Interviewer: Which surface of this bacterial DUF1499 domain-containing protein does the minibinder cover?

Target: MPLLSLSGQRPTSLGLKKNQLTPCPNTPNCVCSQDPDPGHQIDPLTFEGTPKEAFAKLKTILADTGNAEIIQETRNYIYAEFTSGLMGFVDDVEFYLDNRAKVIQVRSASRLGKSDLGANKSRVKSIQKKLKKA

Starting binder: SYIQFLKYWKKKAKKVYKYYAKKIKKLEDNGGDDDDIQKVIKHYKYKRDEAQIEIYRFQSLIDEQQ

A model of the two together, with the target as the first chain:
């Protein structure tokens, strides 16, 4: 039986606007470190070393993740799609290298549905662990 | 129909969850502290948890149809 994809349409609201990631919609399947709503807030990614080195390490982490694909990359911004599940659900994950705050701001959001059982938050925490270790 | 499609795949995700849950239990019931066995258990737990997330994603979409 061929599997049908539930990848959905790539959102048009992604990207940086005035050095900020887009706030989350009113659904529990989105977290953002720059979101003013505590219900969507997560800690930004922290790192040792220079911001440039941290962003390069982030790219390596994403490339080594079998279900992640980098869609867009600039000096201070990365957008990646994470594909999971039987039907290819996609979460859209964005990283903004915030040189003023010396962190990587992050947004992780499911394309479809309302519930992710904390998958987006868990993904950010997993990336944080990898970024601090090797 | 779309809701029937979603319910079908939710059921498939539940079967995957049960499969890995049974394999984990069998290994834990028979387990020693063998490193290779512990790595397999960790992998099965990851697959079980992935299936659980899928069940909730399908349920969320089903709820949107109602």

Designer: Its two helices cover strand residue F89 and nearby target loops carrying L6, M87, L112 and L117. All structures and outcomes here are computed predictions, not measurements. Edits name binder residues, and each variant is compared with the baseline, the best design so far.

Interviewer: How does R57E+F58V alter recognition of the target?

Designer: Predicted recognition worsens. Binder R57 had a salt bridge to target D91 and a hydrogen bond to S110, while binder F58 lay against target L6, M87 and F89. No reliable pose emerges, but D91 may repel the glutamate, and valine may be too short.

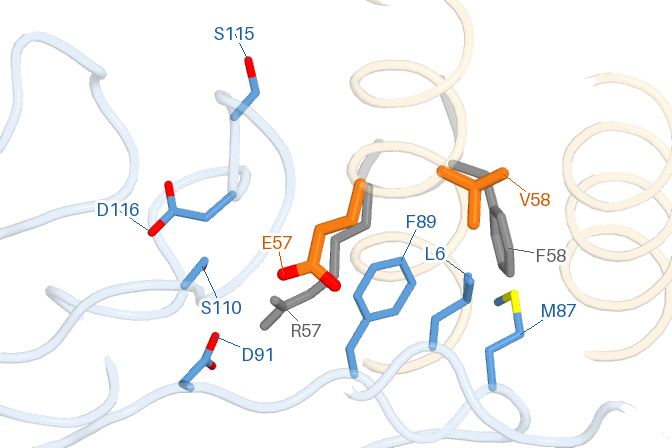
R57E+F58V near target M87, F89 and D91, with old side chains gray, new ones orange and target residues blue. These views use one predicted model apiece and draw its polar contacts as dashes; a bond that most other predictions lack is treated as absent in the text.

Interviewer: How does Y56I+F58Y affect the thermodynamic favourability of binding?

Designer: It is predicted to rise, making this the baseline. Position 56 keeps target L117 and adds S115, while 58 keeps its partners. Neither edit can take the credit alone.

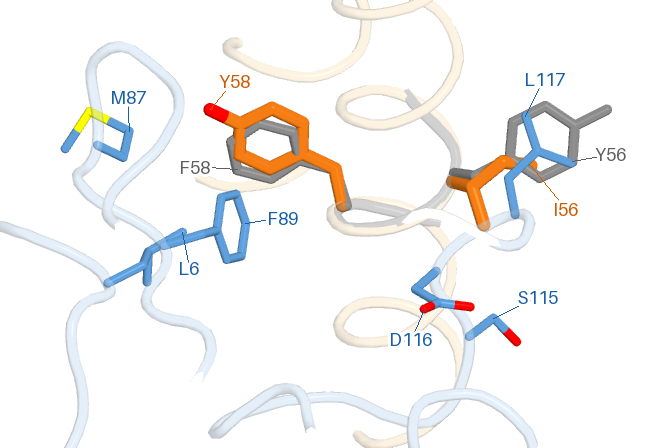
Y56I+F58Y with target L6, M87, F89, S115 and L117.

Interviewer: Does Q52L+S60Q improve binding, or is it a liability?

Designer: It's a large predicted liability, leaving the binder's placement uncertain. Binder Q52 touched target L117, and binder S60 hydrogen-bonded to the target backbone at K114 and S115. Glutamine may be too long for that spot.

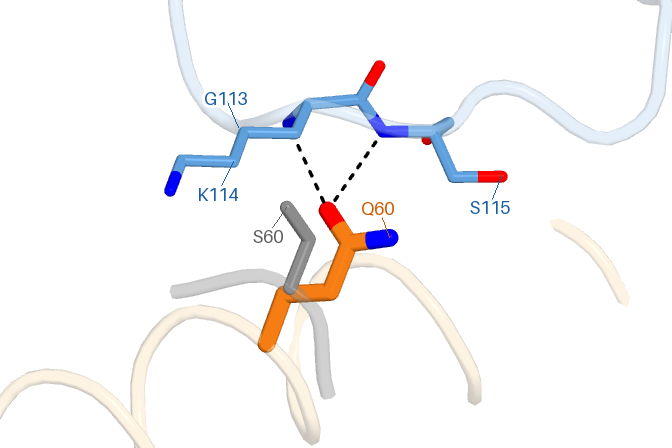
S60Q beside target G113, K114 and S115.

Interviewer: How does Y2I+Q52F+L61Y compare with the baseline?

Designer: It probably underperforms badly. Position 2 rested on target L6, 52 on L117, and 61 on L6, F89 and L112. Tyrosine might crowd that last site, though there is no dependable pose to check.

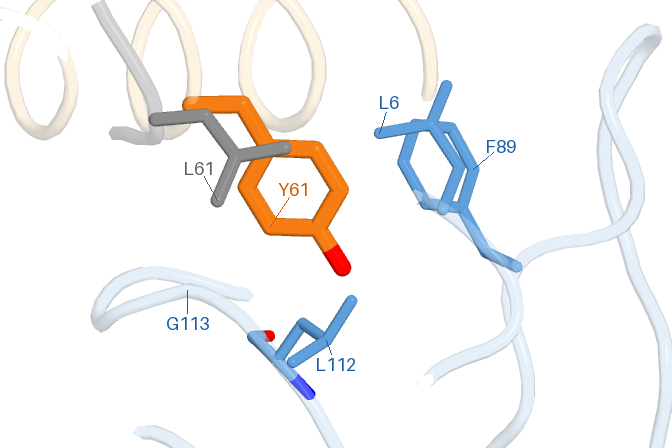
L61Y among target L6, F89 and L112.

Interviewer: What does Y58L do to recognition?

Designer: Modelled recognition improves, and the edit stays. Leucine keeps target M87 and F89 but gives up L6. Binder W9 loses target L86, while binder E54 gains hydrogen bonds to target S84 and the L86 backbone. The smaller side chain may let that loop settle against the glutamate.

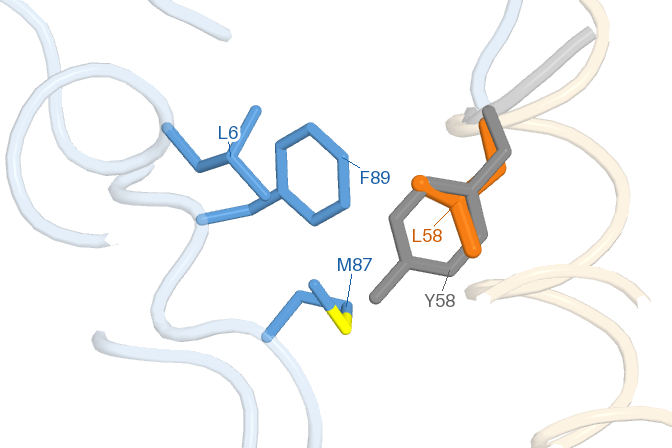
Y58L with target L6, M87 and F89.

Interviewer: Is binding more or less favourable with A13V+V16Y?

Designer: More favourable in the prediction, so both carry forward. Alanine 13 only grazed target L86, whereas valine meets L86 and M87. Position 16 had no steady partner, and tyrosine now reaches L86. Together they probably bury more of this hydrophobic loop.

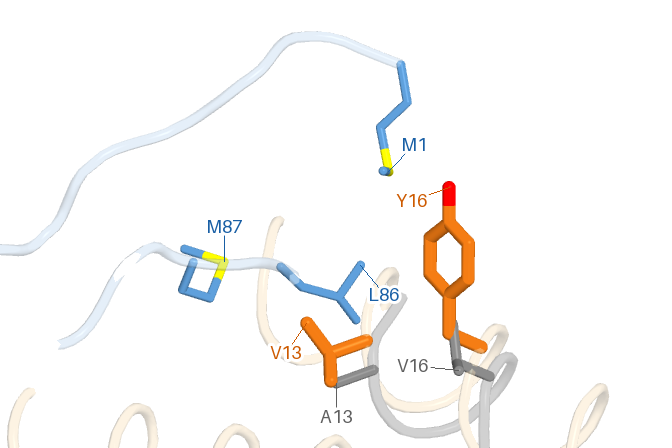
A13V+V16Y beside target L86 and M87.

Interviewer: Is E54Q+E64N a help or a liability?

Designer: A predicted liability. Glutamine keeps position 54's hydrogen-bond partners, and 64 hardly meets the target either way. Elsewhere, binder I56 loses target S115, and binder R57 its bond to target S110. The lost negative charges may matter, but the local contacts explain little.

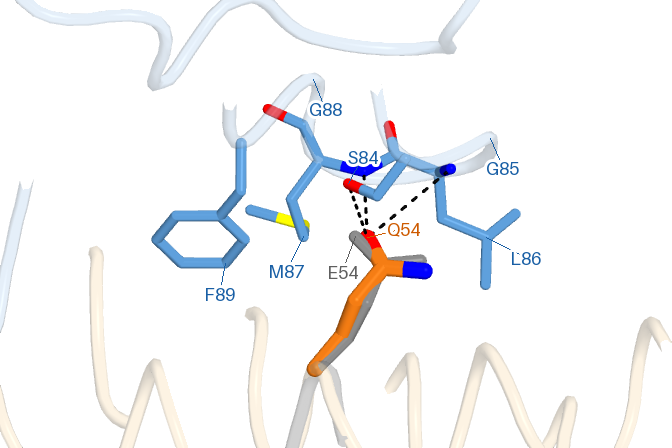
E54Q with target S84, L86, M87 and F89.

Interviewer: How would you rate F5E+Q52K against the baseline?

Designer: It probably matches it, and the baseline stands. Position 5 trades target L4 for M1, and lysine 52 still touches target L117, suggesting some tolerance at both sites.

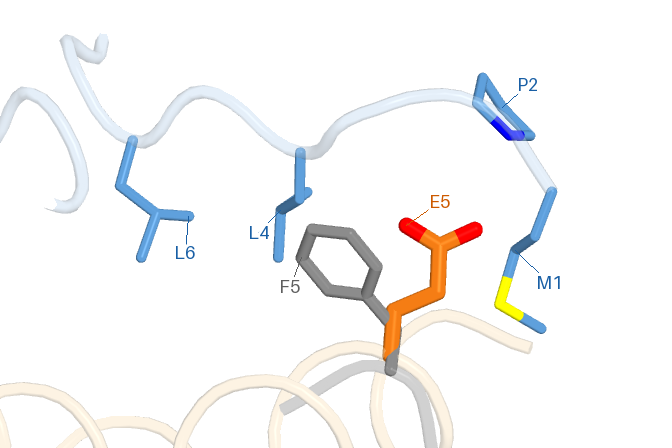
F5E near target M1, L4 and L6.

Interviewer: How does recognition respond to R57W+E64H?

Designer: It is predicted to worsen sharply, with no trustworthy pose. Binder E64 only brushed target G113 and K114, so I suspect the tryptophan, which cannot replace the salt bridge to target D91 and adds bulk beside F89.

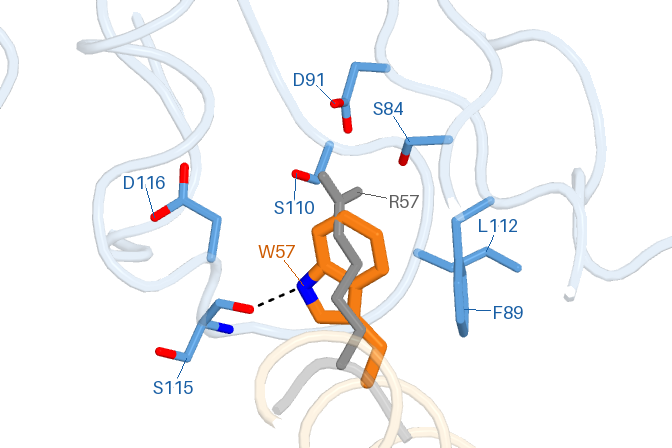
R57W among target F89, D91 and S110.

Interviewer: What happens to favourability with R57Y+E64K?

Designer: Computed favourability drops steeply. The same arginine contacts are at stake, and again the binder can't be placed reliably. A ring may fit poorly at 57, although both variants also change 64.

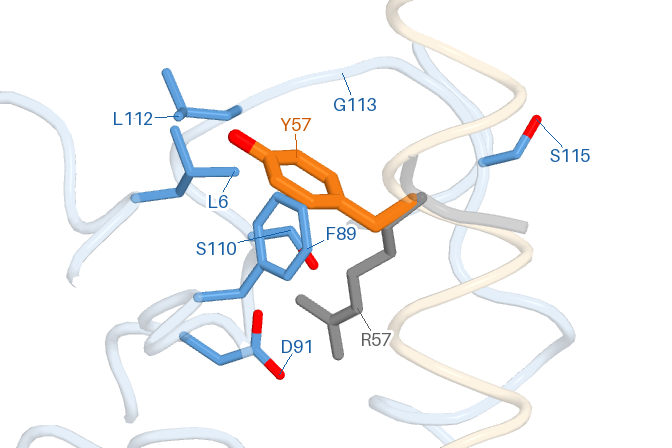
R57Y laid onto the earlier design's pose, near target F89, D91 and S110.

Interviewer: Does I53T+R57I+S60D help or hinder binding?

Designer: It is expected to help, and becomes the baseline. Isoleucine 57 forfeits target D91 and S110 but keeps F89, adds L112 and removes a positive charge near R123. Position 53 moves from target L117 and A119 to D116. Aspartate 60 hydrogen-bonds to the target backbone at K114 and S115, where serine by now held only K114. So the salt bridge is dispensable in this combination, perhaps offset by hydrophobic packing and a carboxylate suited to backbone amides.

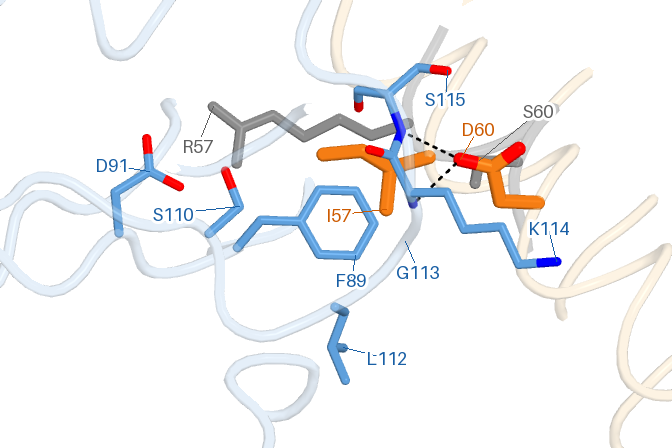
R57I+S60D with target F89, L112, K114 and S115.

Interviewer: How does E50D+I56Y measure up?

Designer: It probably outperforms the baseline, and replaces it. Aspartate 50 holds target S84 and the G85 backbone as glutamate did. The restored tyrosine adds target S115 to L117, and binder D60 gains a hydrogen bond to that serine. The best residue at 56 may depend on its neighbours.

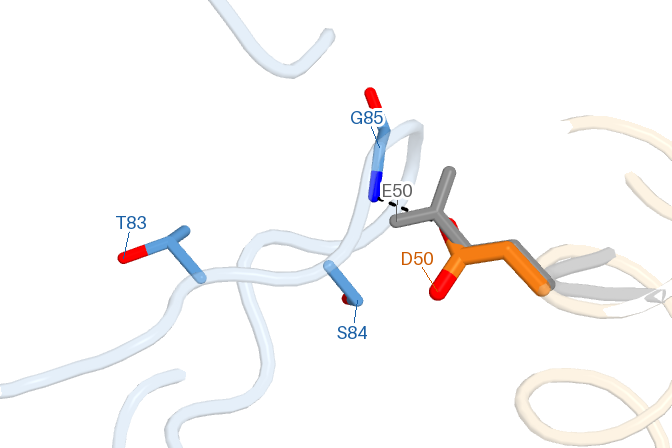
E50D beside target T83, S84 and G85.

Interviewer: How does E54M+L61F change recognition?

Designer: Predicted recognition is far poorer, with no credible pose. Methionine cannot reproduce binder E54's hydrogen bonds to target S84 and the L86 and M87 backbone. Phenylalanine may also crowd target F89 and L112, where leucine sat.

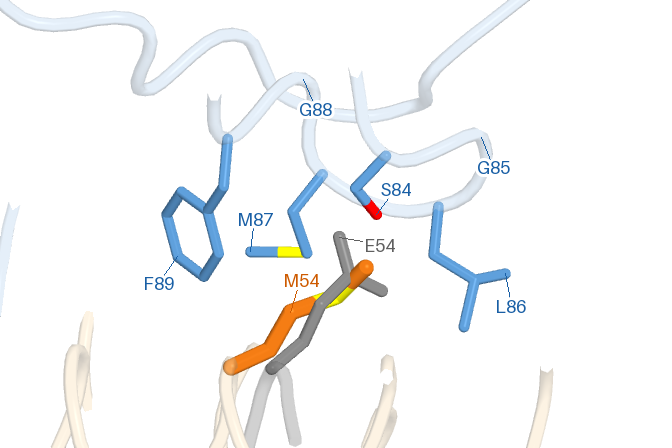
E54M with target S84, L86 and M87.

Interviewer: Which way does Q52I+E54R move favourability?

Designer: Far down, by the prediction, and the placement is unresolved. Position 52 had touched target L117, but I suspect 54, where a long cation replaces a hydrogen-bond acceptor facing the target backbone.

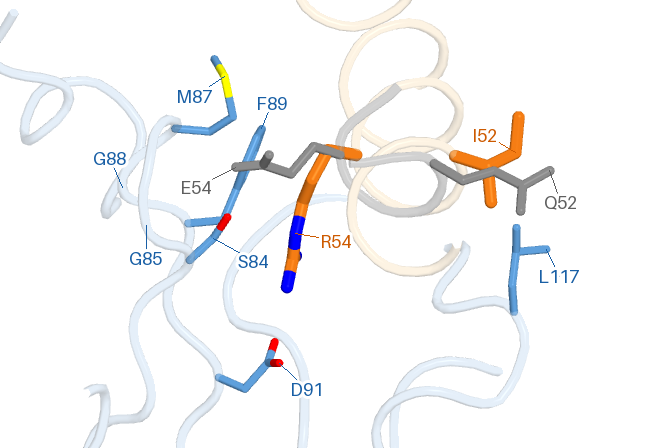
Q52I+E54R near target S84, M87 and L117.

Interviewer: Is V13D+E54M an asset or a liability?

Designer: A severe predicted liability, without a reliable pose. It removes the glutamate's hydrogen bonding again and puts a charge where valine met hydrophobic target L86 and M87. Either could be costly.

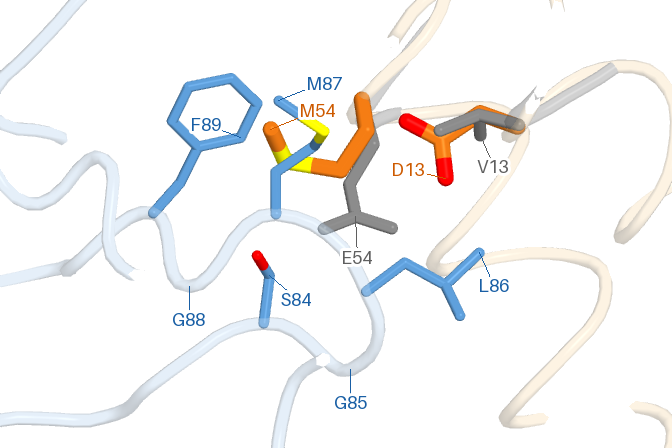
V13D+E54M laid onto the earlier design's pose, near target S84, L86 and M87.

Interviewer: How does W9Y+D50Q fare against the baseline?

Designer: It probably falls far short. Tryptophan spanned target L3, L4 and M87, while tyrosine keeps only M87. Glutamine 50 touches target G85 but loses the backbone bond there and the S84 contact. Binder Y46 also loses its hydrogen bond to target N67, suggesting wider loosening.

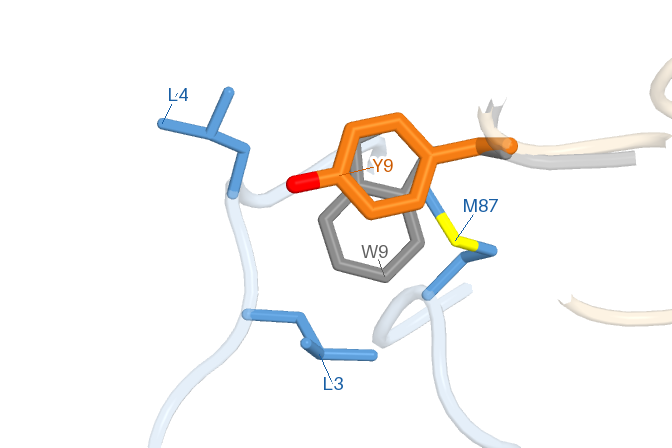
W9Y with target L3, L4 and M87.

Interviewer: What is the effect of Y16L+T53I+I57R on recognition?

Designer: Modelled recognition worsens greatly. Leucine 16 keeps target L86 but drops L3, which binder W9 also loses. Isoleucine 53 returns to target L117 and A119. Arginine regains the salt bridge to target D91, but loses L112 and sits near R123 again. The bridge apparently cannot offset the combined losses.

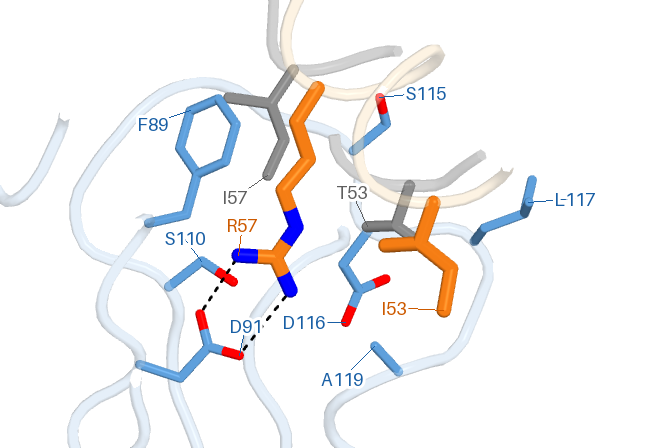
T53I+I57R among target F89, D91, L117 and A119.

Interviewer: Which design comes out best?

Designer: The one carrying A13V+V16Y+E50D+I53T+R57I+F58L+S60D, predicted to bind far better than the start, with a confidently modelled interface.

Final binder: SYIQFLKYWKKKVKKYYKYYAKKIKKLEDNGGDDDDIQKVIKHYKYKRDDAQTEIYILQDLIDEQQ

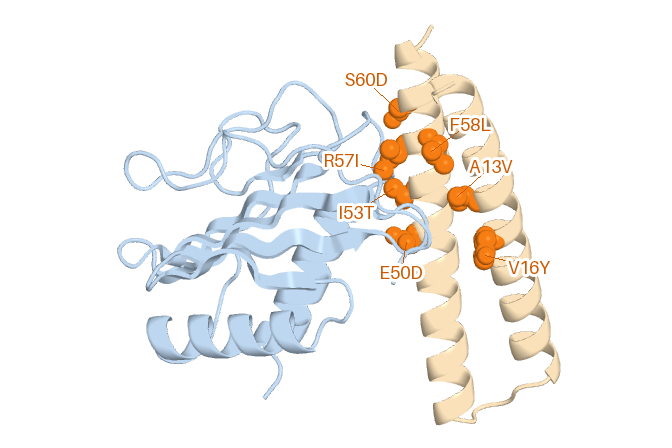
The final complex, with the target pale blue, the binder pale orange and side chains changed from the start as orange spheres.

Interviewer: What does this target want from a binder?

Designer: The predictions favour hydrophobic cover, with binder W9, V13 and Y16 over target L3, L4, L86 and M87, and aliphatic binder I57, L58 and L61 around target F89. They also favour carboxylates facing the target backbone: binder D50 and E54 along G85 to M87, and binder D60 at target K114 and S115. Binder Q52, T53 and Y56 line target S115 to L117.

They disfavour replacing binder E54, rings at 57 or 61, a smaller ring at 9, an acid at 13 or 57, and glutamine at 50 or 60. Only Y58L appears on its own, so the other preferences are inferred from edits made together.